# Designing a minibinder against a Peniophora DRBM protein

The target was a DRBM domain-containing protein from an unclassified Peniophora, possibly just one domain of it.

Target sequence: MSSNAEECQDPGYDKNADYILKLNNYLGHTKQLGNFEWTITTEGPTNAATHYATAKLNGVAIGSGHWGKINLAKKVAAFQALKYLKQV

Starting binder sequence: MNLLELEREPRELARQMRRNYAHQVDFVREMIESGSPELRALAQRIYDIFTEMIRRAAAPGGDPDDLELEFDERFNDLKKLYKKQS

The predicted pose of the binder on its target:
């Protein structure tokens, strides 16, 4: 079931938070950035594309999200990754 | 789109993007300064992509998405190359 272009429906999701920044700061502080990667797949025409972002740590998917803009897809995935890491 | 993205000036988007990639860009700079020739070449390419990505984010109506995707892919390549050589 795809989510629409609206924000994540998780009660803890704050649409105003900068989850990408929070994730990068945590991974940087804990020296895990070398083991972290984004995987992005894109579907649909350029003007109506959907981007699927997966945050991977040590090859393990720890968060995912999708959106019409890569930044927003990453933001949802970053929130999920932070939950996995118990930082939100 | 969330309200933060709709309300932000292009320059604020560019500043947020600089913050979000600061750690990766630090590694890229380190490879430019101290990496093997192959690492330096790839890192320089990534830095050029980042620079243009920021310029587009700062421009009214600019769309950095294609460059952000390329940045992510090339940064993954840089990490793989670094691990292979270390």
């Amino acid at each position: 079931m795809s989510s629409n272009a609206e924000e994540c429906q998780d009660p803890g999701y704050d649409k105003n938070a900068d989850y990408i920044l929070k994730l990068n700061n945590y991974l940087g502080h804990t020296k895990q950035l070398g083991n972290f990667e984004w995987t992005i797949t894109t579907e649909g025409p350029t003007n109506a594309a959907t981007h699927y972002a997966t945050a991977k740590l040590n090859g393990v998917a720890i968060g995912s999200g999708h959106w019409g803009k890569i930044n927003l897809a990453k933001k949802v995935a970053a929130f999920q990754a932070l939950k996995y890491l118990k930082q939100v | 789109m969330n309200l933060l993205e709709l309300e932000r000036e292009p320059r604020e988007l560019a500043r947020q993007m600089r913050r979000n990639y600061a750690h990766q860009v630090d590694f890229v700079r380190e490879m430019i300064e101290s990496g093997s020739p192959e690492l330096r070449a790839l890192a320089q390419r990534i830095y050029d992509i980042f620079t243009e990505m920021i310029r587009r984010a700062a421009a009214p109506g600019g769309d950095p998405d294609d460059l952000e995707l390329e940045f992510d892919e090339r940064f993954n390549d840089l990490k793989k190359l670094y691990k292979k050589q270390s």

Every structure and binding outcome described here was predicted by computation, and none was measured.

## K79G and Y82W

The first mutant combined K79G and Y82W in the binder's third helix. K79 had rested on target G34 and hydrogen-bonded to the backbone of F36, while Y82 had no consistent contact. Predicted affinity rose sharply, and this became the working design.

The binder shifted, with W82 lying against G34 and G79 only grazing it. Binder F27 also reached G34, and Q24 and F75 met target L33, although binder H23 and D63 lost contacts. A glycine leaves its backbone exposed, so aromatic rings may have covered this loop better once the lysine was gone. Neither change was tested alone.

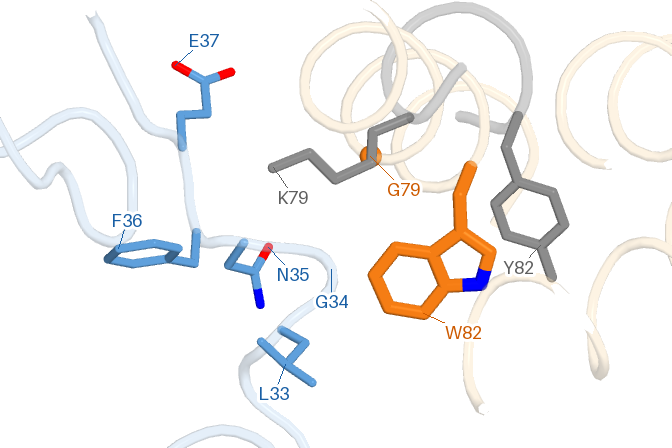
K79G and Y82W beside target residues L33 to E37, with old side chains in gray, new ones in orange and the target's residues in blue. Dashes in these pictures mark polar contacts in a single prediction; the discussion ignores those that don't recur across predictions.

## Q16E and N76L

Next came Q16E and N76L. Binder Q16 had only brushed target D18, whereas N76 lay against target E37 and hydrogen-bonded to the backbone of W38. There was a large fall in predicted affinity.

No reliable pose emerged. Leucine cannot make the amide's hydrogen bond, and glutamate might be repelled by D18, so either could have been responsible.

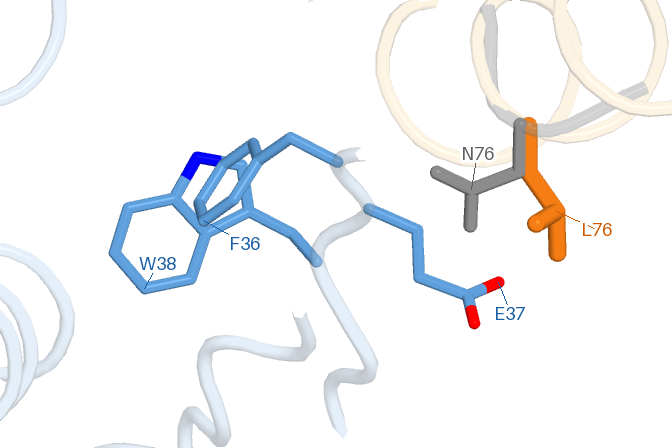
N76L beside target F36, E37 and W38.

## F75L and W82K

F75L and W82K replaced the binder rings touching target L33 and G34, respectively. Predicted affinity fell steeply.

The binder could not be placed with confidence. Losing flat, nonpolar cover over that loop was a plausible cause, though the two effects could not be separated.

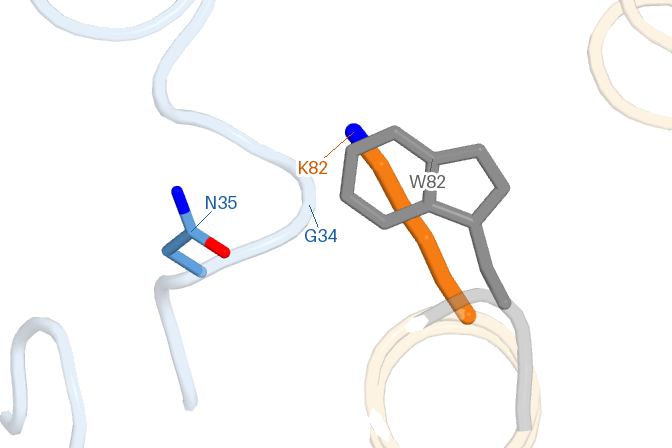
W82K near target G34 and N35.

## L69Y and N76A

This mutant paired L69Y, at a leucine nestled against target I40 and I70, with N76A, at the asparagine bonded to the target's W38 backbone. Predicted affinity dropped far below that of the working design.

The model offered no trustworthy pose. Tyrosine may have suited the isoleucines poorly, and alanine has no side-chain group with which to bond to the strand.

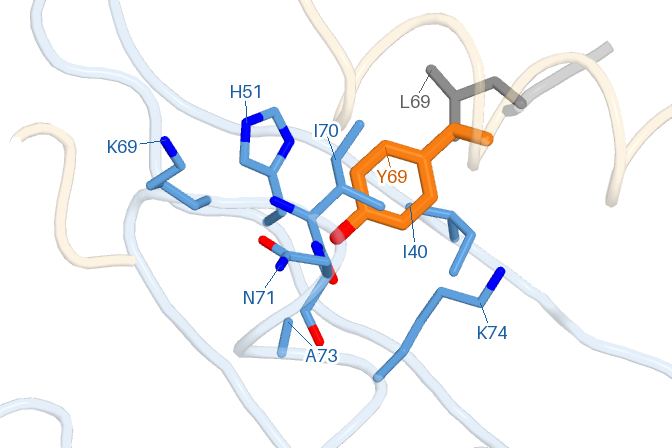
L69Y, with the mutant laid onto the earlier design's pose, among target residues including I40, I70 and K74.

## W82H

W82H alone altered the binder ring that covered target G34. The fall in predicted affinity was large.

H82 found no steady partner, and binder F27 also came away from G34. This isolated the value of the tryptophan, whose broad indole probably covered the loop in a way that a smaller, more polar ring could not.

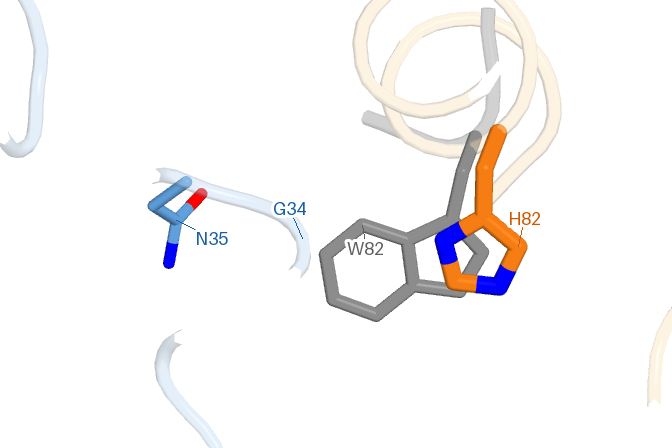
W82H near target G34 and N35.

## G79S and K83Q

G79S and K83Q changed two binder residues with only glancing contacts, G79 with target G34 and K83 with G34 and N35. Predicted affinity fell.

Both new residues hydrogen-bonded to the G34 backbone, and binder H23 gained contact with target N24, so the contacts did not explain the loss. Even a serine may have been too bulky at 79, but the pairing left that uncertain.

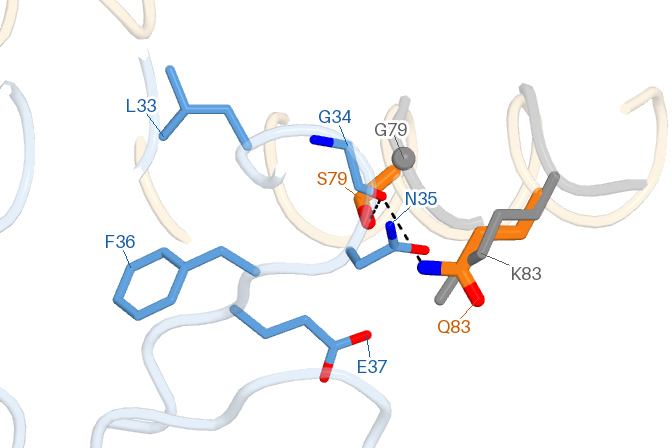
G79S and K83Q alongside target residues L33 to E37.

## D65K and N76A

D65K reversed the charge of a binder residue with no stable contact in the working design, and N76A again removed the amide that met target E37 and W38. Predicted affinity went down sharply.

No dependable pose was found. The missing bond to W38 was one suspect, but a new lysine in the vicinity of target K69 could also have been unfavorable.

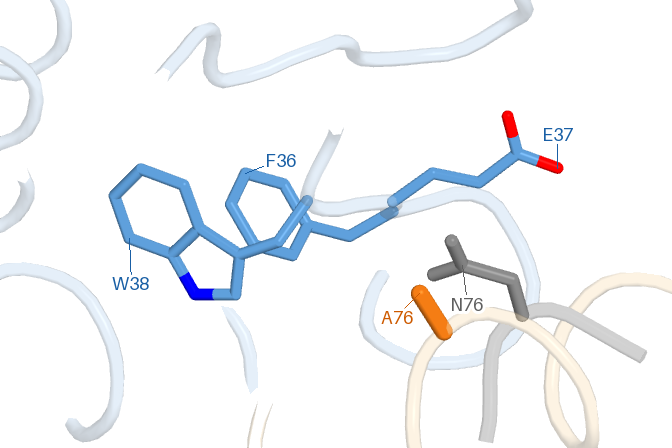
N76A, with the mutant laid onto the earlier design's pose, beside target F36, E37 and W38.

## D72T

Binder D72 sat against target W38 and formed a salt bridge with K74. With D72T, predicted affinity fell a long way.

Threonine still touched W38 but offered K74 only a neutral hydrogen bond. Binder F27, L69 and F75 lost their contacts with target G34, I70 and L33, and gains at binder H23 and D65 did not compensate. The charge pair probably helped seat the whole helix.

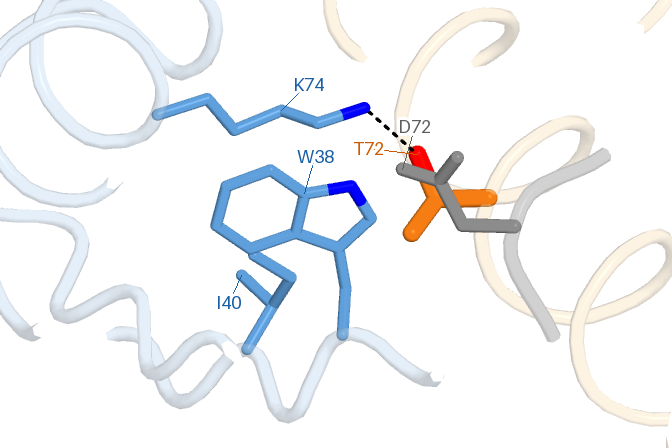
D72T with target W38, I40 and K74.

## F27L and L69I

F27L replaced the first-helix ring on target G34, while L69I reshaped the side chain against target I40 and I70. Predicted affinity suffered a large fall.

The pose became too uncertain to interpret. Both changes preserved hydrophobicity, which suggested that shape mattered at one or both sites.

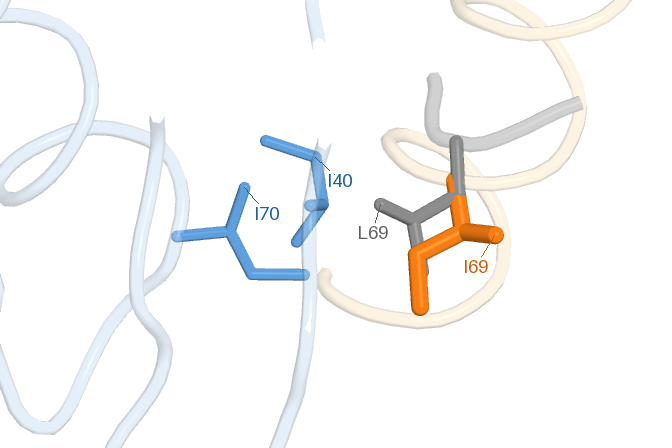
L69I beside target I40 and I70.

## F27V and N76K

F27V shortened the binder side chain on target G34, and N76K replaced the amide beside target E37 and W38. Here predicted affinity fell heavily.

There was no convincing pose. Any attraction between lysine and E37 apparently could not offset the loss of the ring, the amide or both.

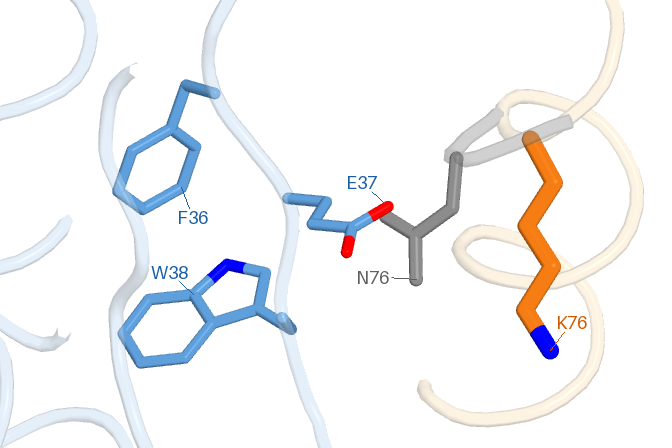
N76K beside target F36, E37 and W38.

## Q24F and F27Q

Q24F and F27Q exchanged an amide and a ring along the first helix. Binder Q24 had hydrogen-bonded to target N24 and touched L33, while F27 lay on G34. The exchange brought a steep fall in predicted affinity.

In a shifted pose, F24 kept L33 but lost the hydrogen bond, and Q27 moved to target G28. Binder D65 and E68 gained contacts around target I70, while H23, F75 and K80 each lost ground. The original arrangement seemed to match the polar N24 and the exposed G34 better.

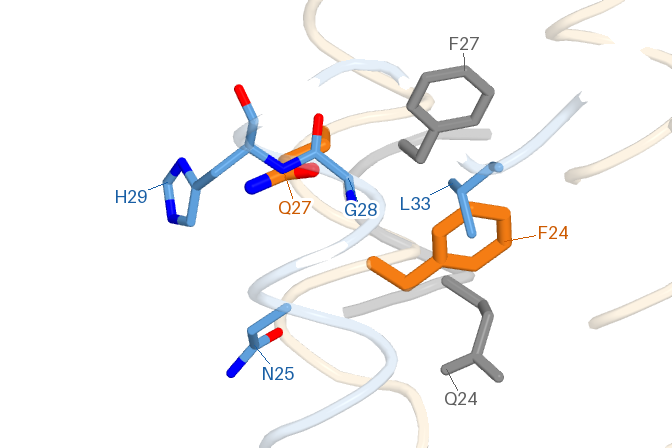
Q24F and F27Q, with the old binder laid onto the new pose, near target N25, G28, H29 and L33.

## L69Y and F75I

L69Y, at the contact with target I40 and I70, was now combined with F75I, at the contact with target L33. Predicted affinity fell by a wide margin.

The binder had no well-defined placement. Disturbing hydrophobic contacts at separate points along one helix may have left it poorly anchored.

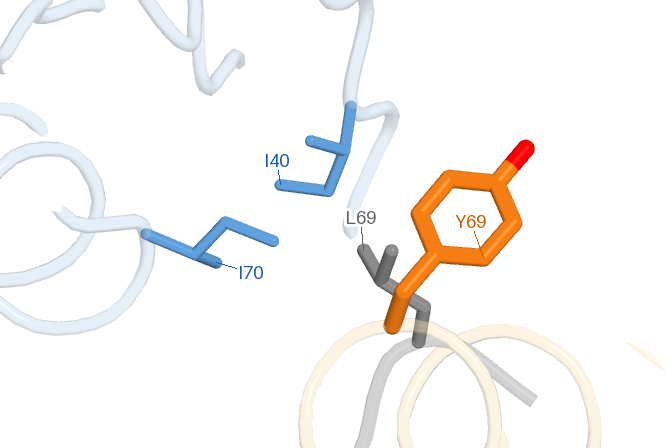
L69Y near target I40 and I70.

## L69Y

L69Y was then tried by itself, replacing only the leucine against target I40 and I70. Predicted affinity fell, though less than in either pairing.

Y69 kept I40 but lost I70, suggesting that leucine fitted this patch better. The milder loss also implied that N76A and F75I had each added harm of their own alongside L69Y.

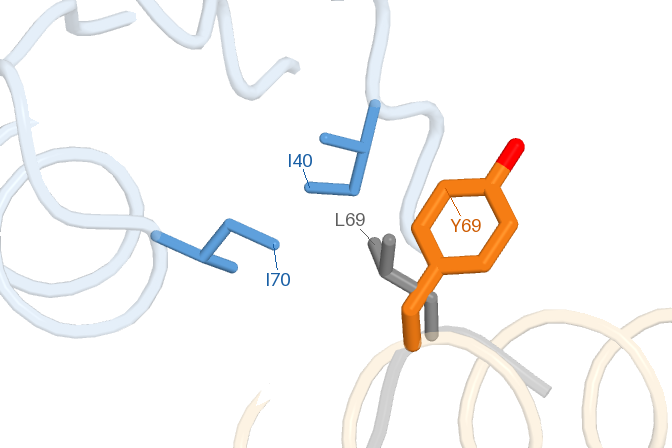
L69Y against target I40 and I70.

## G79I

G79I put a branched side chain where the binder's glycine had just skimmed target G34. The outcome was a clear fall in predicted affinity.

I79 made contact with G34, but binder F27 lost it, and binder H23 and L69 lost target N25 and I70. New salt bridges from binder R19 to target D18, and from D63 and D65 to target K69, did not make up for this. As the serine mutant had hinted, position 79 probably served best by leaving room.

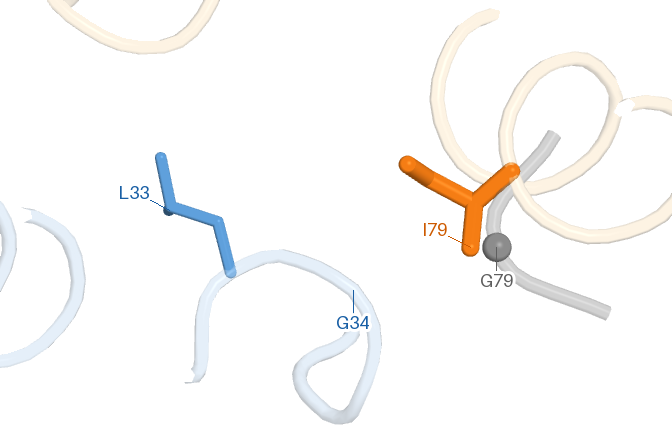
G79I beside target L33 and G34.

## H23P and K83R

H23P replaced a binder histidine that hydrogen-bonded to target N25 and touched N25, G28 and H29. K83R replaced the lysine that grazed target G34 and N35. Predicted affinity rose, and this mutant became the working design.

P23 settled against target N24. R83 bonded to the G34 backbone, lay along N35 and formed a salt bridge with E37, which binder K80 gave up. Arginine's reach and broad charged group offered a plausible explanation, particularly as proline often strains a helix, but neither change could be credited separately.

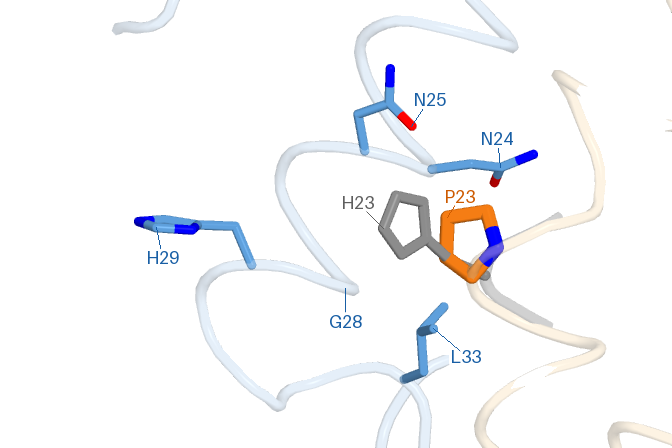
H23P near target N24, N25, G28, H29 and L33.

## N20R

Binder N20 had engaged target N24 through a backbone hydrogen bond. Making N20R raised predicted affinity, and the change was carried into the working design.

R20 kept that bond, lay against target I20 and formed a salt bridge with D18. Binder E68 also gained a hydrogen bond to target N71. Arginine likely suited the site because its aliphatic stem could meet the isoleucine while its tip reached the acid.

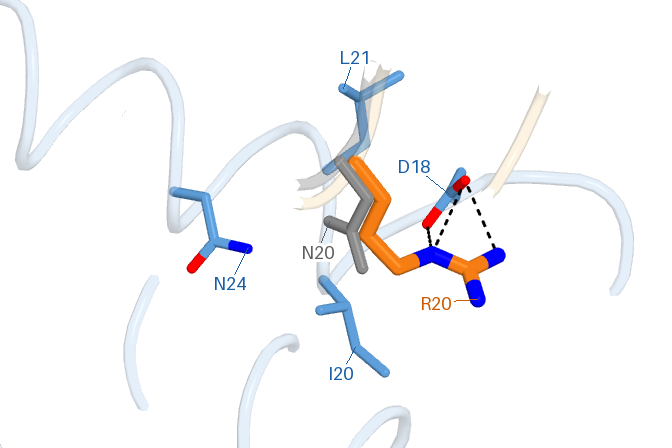
N20R with target D18, I20, L21 and N24.

## F27W

F27W enlarged the binder ring resting on target G34. Predicted affinity held about level, and the working design kept its phenylalanine.

W27 still covered G34, while binder R83 lost contact with target N35. The site appeared to accept either aromatic residue, with no benefit from the extra size.

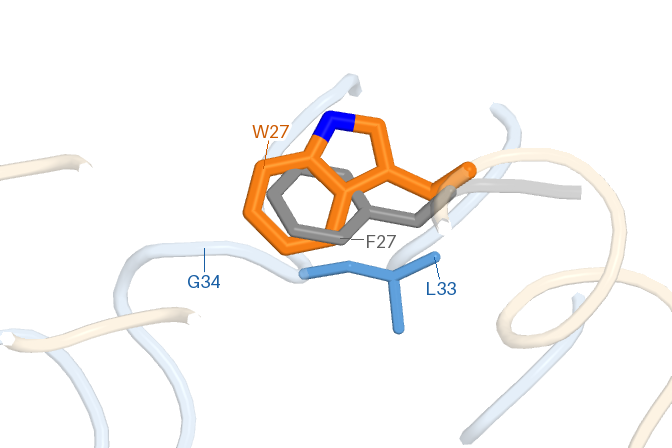
F27W beside target L33 and G34.

## What the predictions favored

The best design was the N20R mutant, which also carried H23P, K79G, Y82W and K83R. Its interface was modelled with confidence, and its predicted affinity was far above that of the starting binder.

Final binder sequence: MNLLELEREPRELARQMRRRYAPQVDFVREMIESGSPELRALAQRIYDIFTEMIRRAAAPGGDPDDLELEFDERFNDLGKLWRKQS

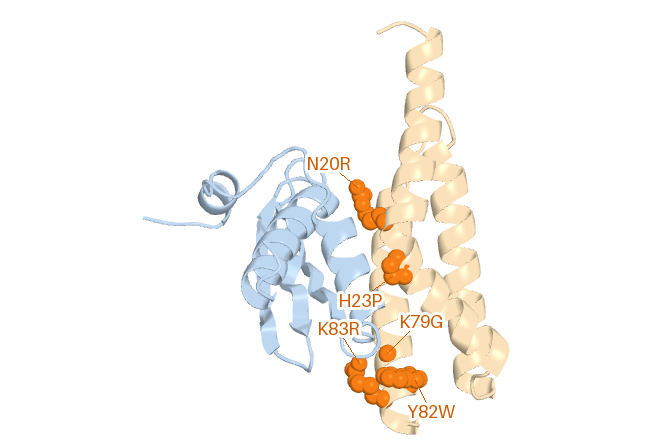
The final complex, with the target in pale blue, the binder in pale orange and side chains that differ from the start as orange spheres.

The predictions favored aromatic cover over the target's L33–G34 loop, with tryptophan at binder position 82, phenylalanine or tryptophan at 27, phenylalanine at 75, and glycine at 79 to leave room. Along the target's strand, they favored leucine at 69 against I40, asparagine at 76 for the W38 backbone, and aspartate at 72 to pair with K74, which binder Y21 and E68 also engaged. Binder Q24 supplied an amide for target N24. Arginines suited the acidic edges, R20 at target D18 and R83 at E37, although R83 was tested only together with P23.

They argued against a smaller ring at 82, added bulk at 69 or 79, and loss of the charge at 72. Replacing Q24, F75 or N76, or putting a nonaromatic residue at 27, also looked unfavorable, though that evidence came entirely from paired changes. Extra polar contacts elsewhere did not rescue predicted affinity when the loop lost its aromatic cover.